User: Which surface does my 63-residue minibinder cover on its target, an HTH arsR-type domain-containing protein from Pseudomonadota?

Target: MKIELAASQLESLGNPTRLRLYRALVRAGVGGLPVGGLQQKLNIPASTLSHHCRKLIDAGLVTQERTGTTLICRANYKAMTSLVGYLADECCADGACEERRETAEA

Starting binder: SPEEEARRNREFLAEFLLEQLIRFGKITEEGARKIAERLAEEPHLGFSAWSDLFAKLVREFRN

The two are predicted to dock like this:
Amino acid sequence: MKIELAASQLESLGNPTRLRLYRALVRAGVGGLPVGGLQQKLNIPASTLSHHCRKLIDAGLVTQERTGTTLICRANYKAMTSLVGYLADECCADGACEERRETAEA
Amino acid sequence: SPEEEARRNREFLAEFLLEQLIRFGKITEEGARKIAERLAEEPHLGFSAWSDLFAKLVREFRN
């Protein structure tokens, strides 16, 4: 992971609403949450949520998929793993350097 | 206040990142607690300096 990407990701999480948003998605697991569920958890307007989701998408921390009339937001777990590895000073470019320290079971 | 909001957000971010570092076996719970205490001593840091300090502390306390 490059320092510029890591800095961008940390800065995107430096906003309280975006951090609460991202944390909720990480805890929701691979299925993510629909926008309505995120609104309920965060108690914020739809336009505010949309704005913050876009910031996280631009930083590579969130992906978004439309299913019919519903947007599903998901945490990018590969991005989270890379950021954690960067913080621990490991050579984690795309996970090529470190995948072995944690058994790849789930 | 902007200063209080920034400080609170850094506390939340630190808590979240430390949880992931523990989960991935990079630091212990005691190490995470010490990192959080050291960060609290620097409430005035801009986010870039804060992130540099955070990374330095993680390397200092990593398993």

Expert: It covers a helical surface formed by two stretches of the target, roughly Leu10 to Val26 and Met80 to Glu90, mainly using its own first and third helices. All structures and binding outcomes here are computed and would need confirming by experiment.

User: Each step builds on the best design so far. Does L13F/S51P strengthen binding?

Expert: No, predicted binding gets weaker. Binder Leu13, in helix 1, rests against target Leu13 and Leu19, while Ser51, in helix 3, grazes target Leu10. The variant has no reliable pose. Extra bulk or a helix-breaking proline could be responsible.

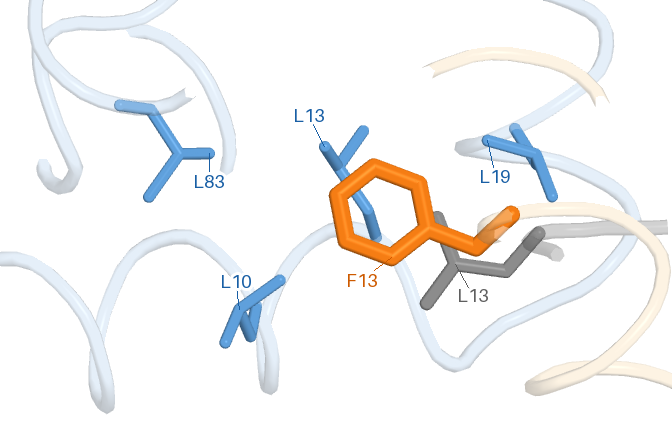
L13F, old side chain gray and new orange, with target Leu10, Leu13 and Leu19 in blue. The close-ups each come from a single predicted structure, whose polar contacts are dashed; the text follows the consensus of the predictions, so the two can differ.

User: Does F47N weaken the interaction?

Expert: Yes, the modelled interaction weakens. Phe47, in binder helix 3, covers target Leu10, Glu11 and Gly14. With asparagine the binder's placement is uncertain, perhaps because a small polar group cannot replace a ring lying over glycine.

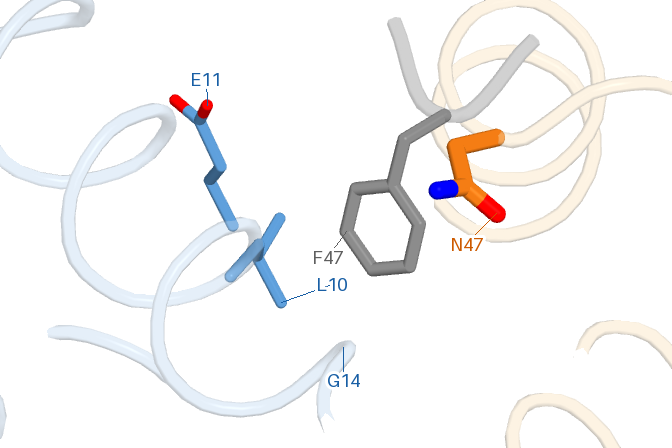
F47N with target Leu10, Glu11 and Gly14.

User: Can I order R59M without worrying about losing binding?

Expert: No, binding is predicted to drop. Arg59, in binder helix 3, lies against target Asp89. Methionine removes a positive charge beside that acid, which may explain why no dependable pose emerges.

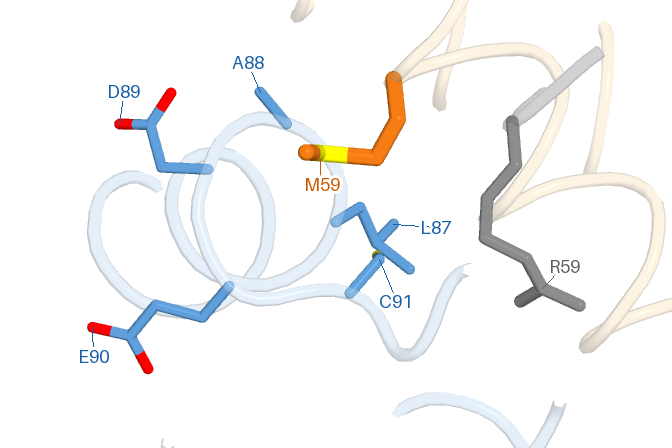
R59M with target Ala88, Asp89 and Glu90.

User: Does F16W leave affinity intact?

Expert: Yes, predicted affinity is about the same. Phe16, in binder helix 1, nestles among target Leu19, Tyr22, Arg23, Val26 and Met80. Tryptophan keeps all but Val26, while binder Glu19 loses its salt bridge to target Arg23. The swap is not kept.

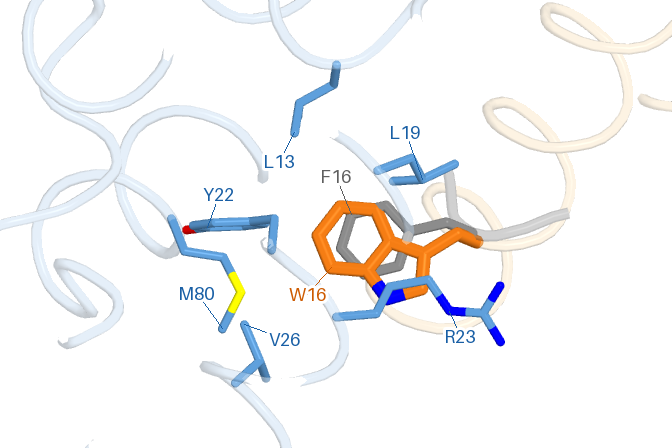
F16W with target Leu19, Tyr22, Arg23 and Met80.

User: Should I expect K26Y to boost binding?

Expert: Yes, a boost is predicted. Lys26, in a binder loop, touches target Ala88 and forms a salt bridge with Glu90. Tyrosine spreads across target Val84, Gly85, Ala88 and Glu90, while binder Arg62 takes up the bridge. Broader packing plausibly helps, and the swap is kept.

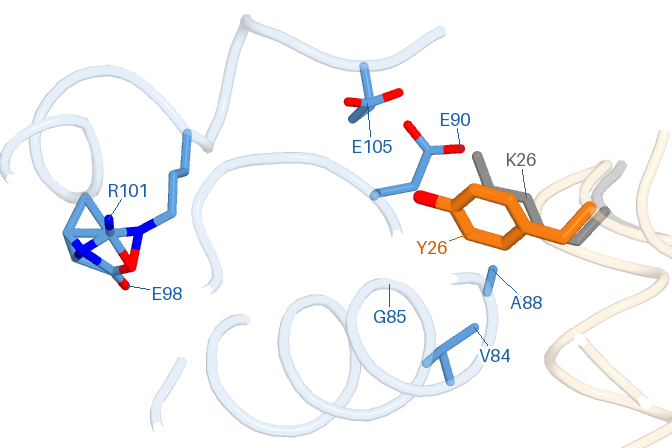
K26Y with target Val84, Gly85, Ala88 and Glu90.

User: I'm planning to introduce F47Y. What happens to binding?

Expert: Predicted binding decreases. Tyrosine meets target Leu10, Glu11 and Gly14 just as phenylalanine does, so the contacts don't explain the loss. Its hydroxyl may be costly to bury.

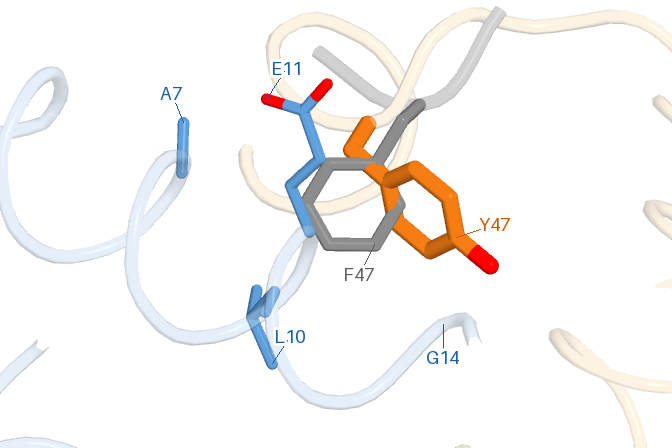
F47Y, overlaid in the new pose, with target Leu10, Glu11 and Gly14.

User: Does F12D strengthen binding?

Expert: Yes, predicted binding strengthens greatly. Both residues, in binder helix 1, only brush target Leu19 and Arg23, so direct contacts offer no explanation. Aspartate might complement the nearby positive charge or remove exposed hydrophobic surface. This swap carries forward alongside K26Y.

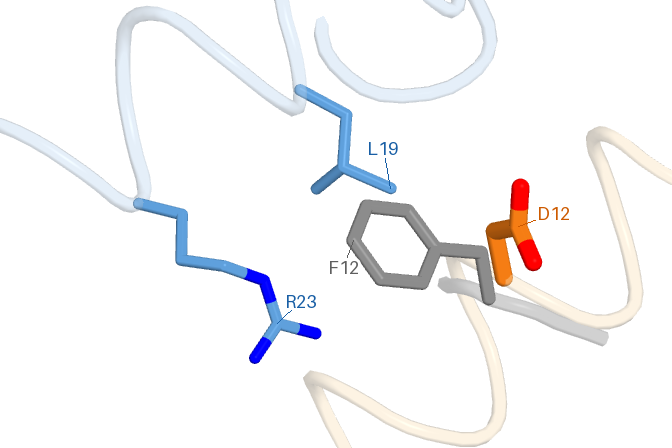
F12D with target Leu19 and Arg23.

User: Does N9Y/E15Q weaken the interaction?

Expert: Yes, the computed interaction weakens sharply. In binder helix 1, Asn9 sits against target Pro16 and Glu15 skims target Arg23. The variant cannot be placed confidently. Crowding by tyrosine or the lost negative charge might contribute.

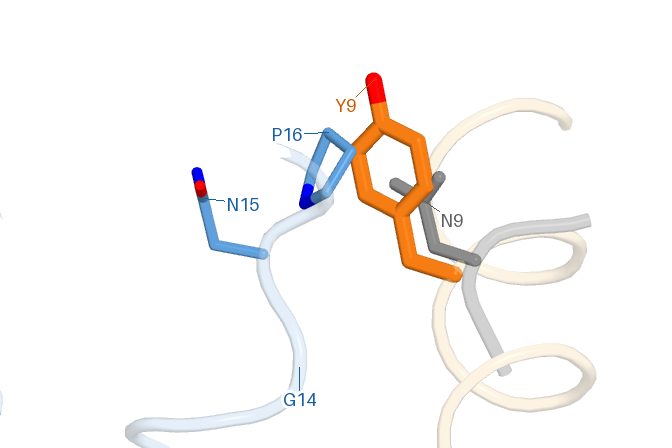
N9Y with target Gly14, Asn15 and Pro16.

User: Can I order R62Y without risking binding?

Expert: No, expect a large drop. Arg62, near the binder's end, touches target Ala88 and hydrogen-bonds to its backbone. Tyrosine yields no reliable pose, possibly because its rigid ring cannot reproduce that bond's geometry.

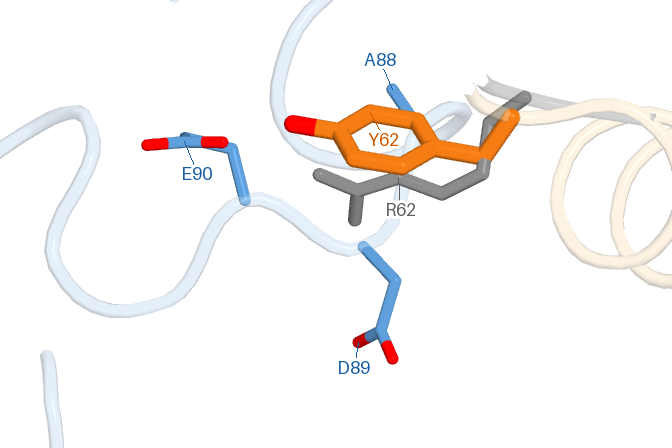
R62Y, overlaid on the earlier pose, with target Ala88, Asp89 and Glu90.

User: Does S51K/A55W leave affinity intact?

Expert: No, predicted affinity falls steeply. In binder helix 3, Ser51 and Ala55 lightly touch target Leu10 and Leu87, respectively. The variant's pose is unresolved. Space may be limited there, though this step cannot separate the two enlargements.

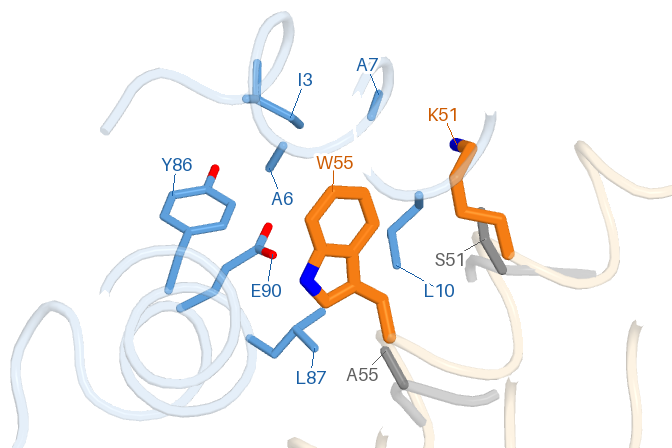
S51K/A55W with target Leu10, Tyr86 and Leu87.

User: Should I expect R62M to boost binding?

Expert: No, expect a steep decline. Methionine is flexible, but its side chain cannot donate arginine's hydrogen bond to target Ala88, and no convincing pose appears. Together with R62Y, this suggests that arginine's reach and polar tip both matter.

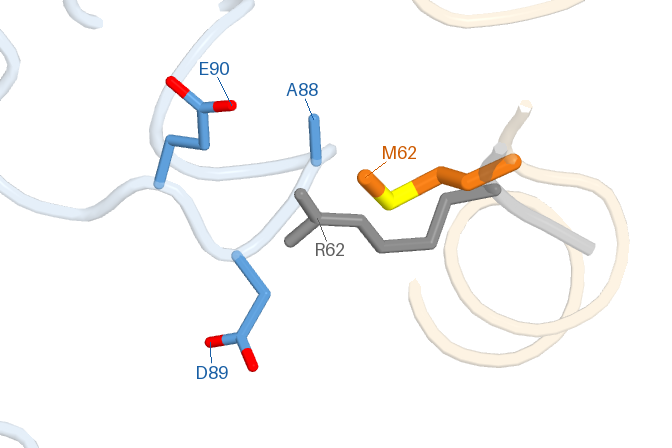
R62M with target Ala88, Asp89 and Glu90.

User: What happens to binding if I introduce F47D/R59P?

Expert: Modelled binding decreases greatly. Aspartate loses the ring's hold on target Leu10, Glu11 and Gly14. Binder Arg59 only grazes target Leu87 and Ala88 in the best design so far; proline touches target Cys91 but may distort helix 3. Either swap could hurt.

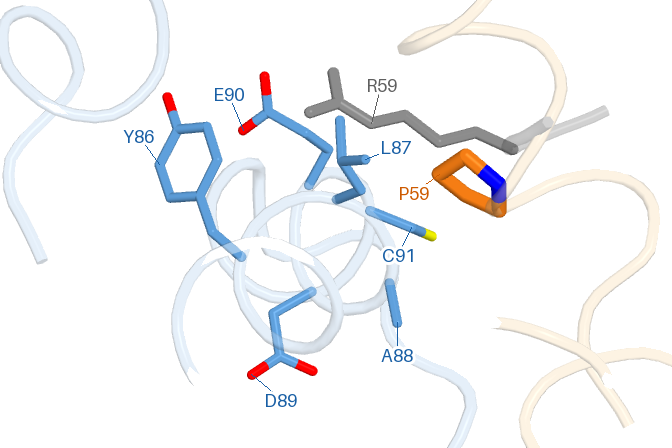
R59P with target Leu87, Ala88 and Cys91.

User: Does Q20Y/Y26N strengthen binding?

Expert: No, predicted binding gets much weaker. Gln20, in binder helix 1, contacts target Met80, and tyrosine adds Val26 and Val84. However, binder Asn26 retains only target Ala88, giving up Val84 and Gly85. Losing the loop's ring may outweigh the added packing, but neither swap is isolated.

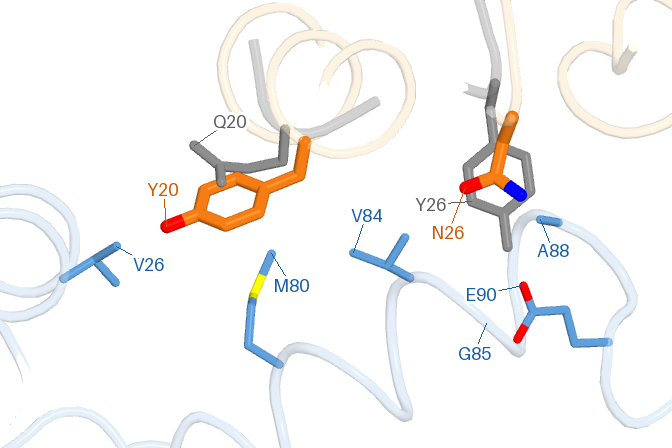
Q20Y/Y26N with target Val26, Met80, Val84 and Ala88.

User: Does F47V/R59K weaken the interaction?

Expert: Yes, the predicted interaction is far weaker. Binder Lys59 gains a salt bridge to target Asp89, but Val47 makes no lasting contact. Valine is probably too short to cover the target's Leu10 to Gly14 patch, though the paired swaps leave the cause uncertain.

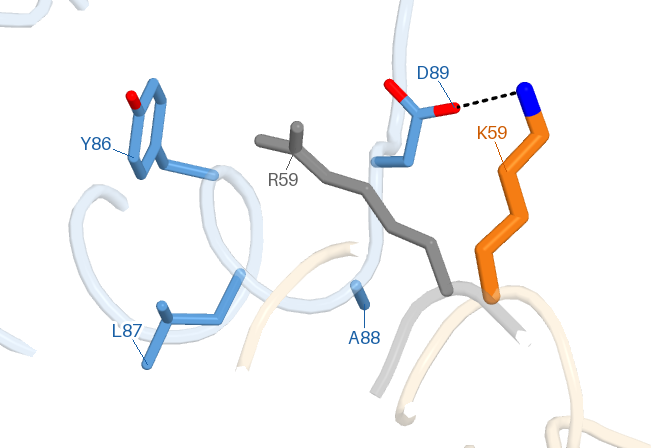
R59K with target Leu87, Ala88 and Asp89.

User: Can I order Q20W/F24H without losing binding?

Expert: Yes, binding is predicted to improve. Binder Trp20 extends beyond glutamine's contact with target Met80 to Val26, Tyr77 and Val84. One helical turn along, binder Phe24 leans on target Thr81 and Val84; histidine keeps Val84 and hydrogen-bonds to Thr81. Wider hydrophobic coverage and the polar bond may both help, and the pair is kept.

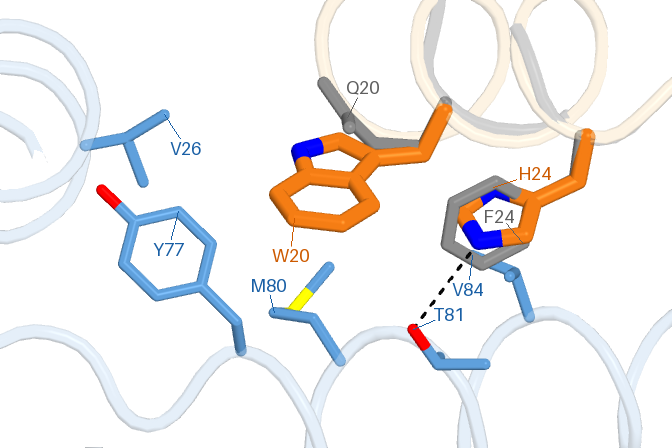
Q20W/F24H, overlaid in the new pose, with target Tyr77, Met80, Thr81 and Val84.

User: Does L17Y/R62N leave affinity intact?

Expert: No, computed affinity drops heavily. Leu17, in binder helix 1, meets target Leu87, and binder Arg62 bonds to target Ala88. The variant has no trustworthy pose. Tyrosine may crowd the interface, and asparagine may fall short of the target's backbone.

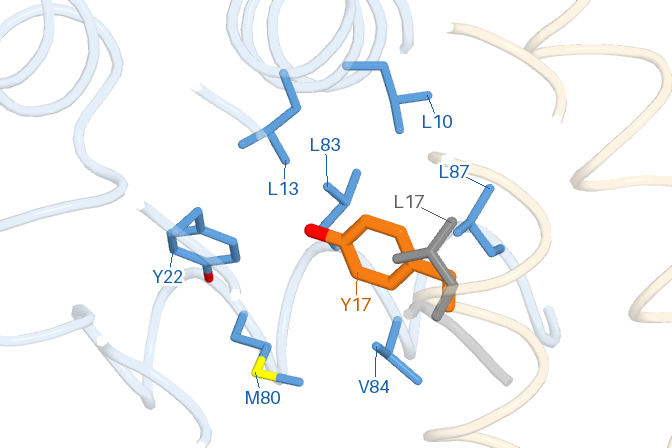
L17Y with target Met80, Leu83, Val84 and Leu87.

User: Should I expect F16T/A55E to boost binding?

Expert: No, expect a large decline. Binder Thr16 hydrogen-bonds to target Arg23 but gives up the ring's broad packing, and binder Glu19 loses its salt bridge. Binder Glu55 presses on target Leu87, which alanine hardly reaches. Both lost packing and an acid against leucine could be costly.

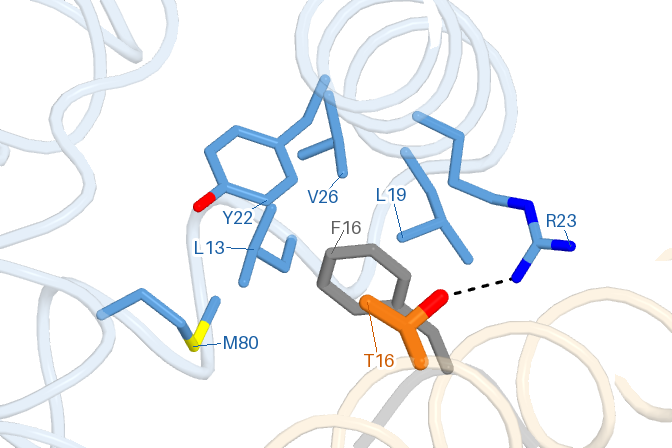
F16T with target Leu19, Tyr22, Arg23 and Met80.

User: I'm planning W20I/H24V. What happens to binding?

Expert: Predicted binding decreases sharply, and the pose becomes uncertain. Isoleucine probably cannot span target Val26, Tyr77, Met80 and Val84 as tryptophan does, and valine cannot make histidine's hydrogen bond to target Thr81. Their separate effects are unknown.

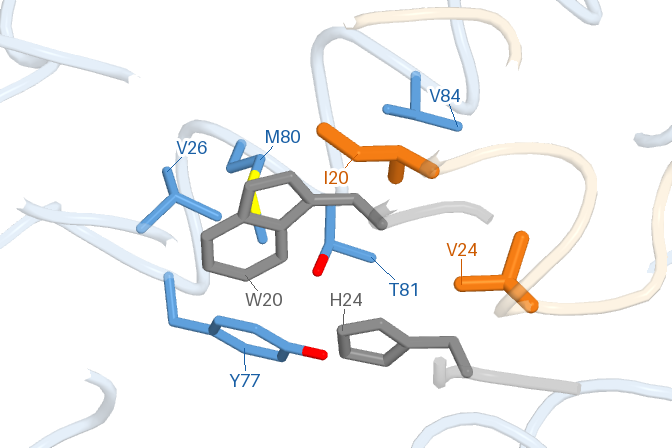
W20I/H24V with target Val26, Tyr77, Met80 and Thr81.

User: Which design is best overall?

Expert: The one carrying F12D/Q20W/F24H/K26Y, which is predicted to bind far better than the starting binder.

Its sequence: SPEEEARRNREDLAEFLLEWLIRHGYITEEGARKIAERLAEEPHLGFSAWSDLFAKLVREFRN

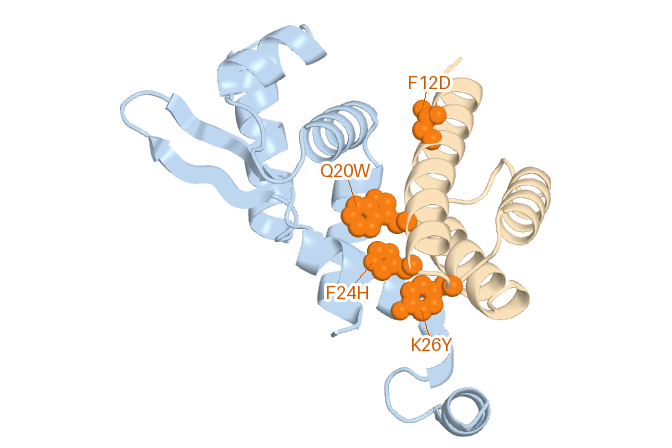
The final complex, target pale blue and binder pale orange, with changed side chains as orange spheres.

User: What does this target want from a binder?

Expert: The predictions favor aromatic rings over its hydrophobic patches: binder Phe16 by target Leu19 and Tyr22, Trp20 by target Tyr77 and Met80, Tyr26 over target Val84 to Ala88, and Phe47 over target Leu10 to Gly14. Binder Leu13 and Leu17 add aliphatic packing. For polar contacts, they favor Arg62 reaching the backbone of target Ala88 and, alongside Trp20, His24 bonding to target Thr81. At binder position 12, they strongly prefer aspartate to phenylalanine despite minimal contact.

They disfavor replacing binder Phe47, even with tyrosine, or Arg62, and putting methionine at 59. On the less certain evidence of paired swaps, they also argue against shrinking the rings at binder positions 16, 20, 24 and 26, adding bulk at 9, 13, 17, 51 or 55, and placing proline in helix 3.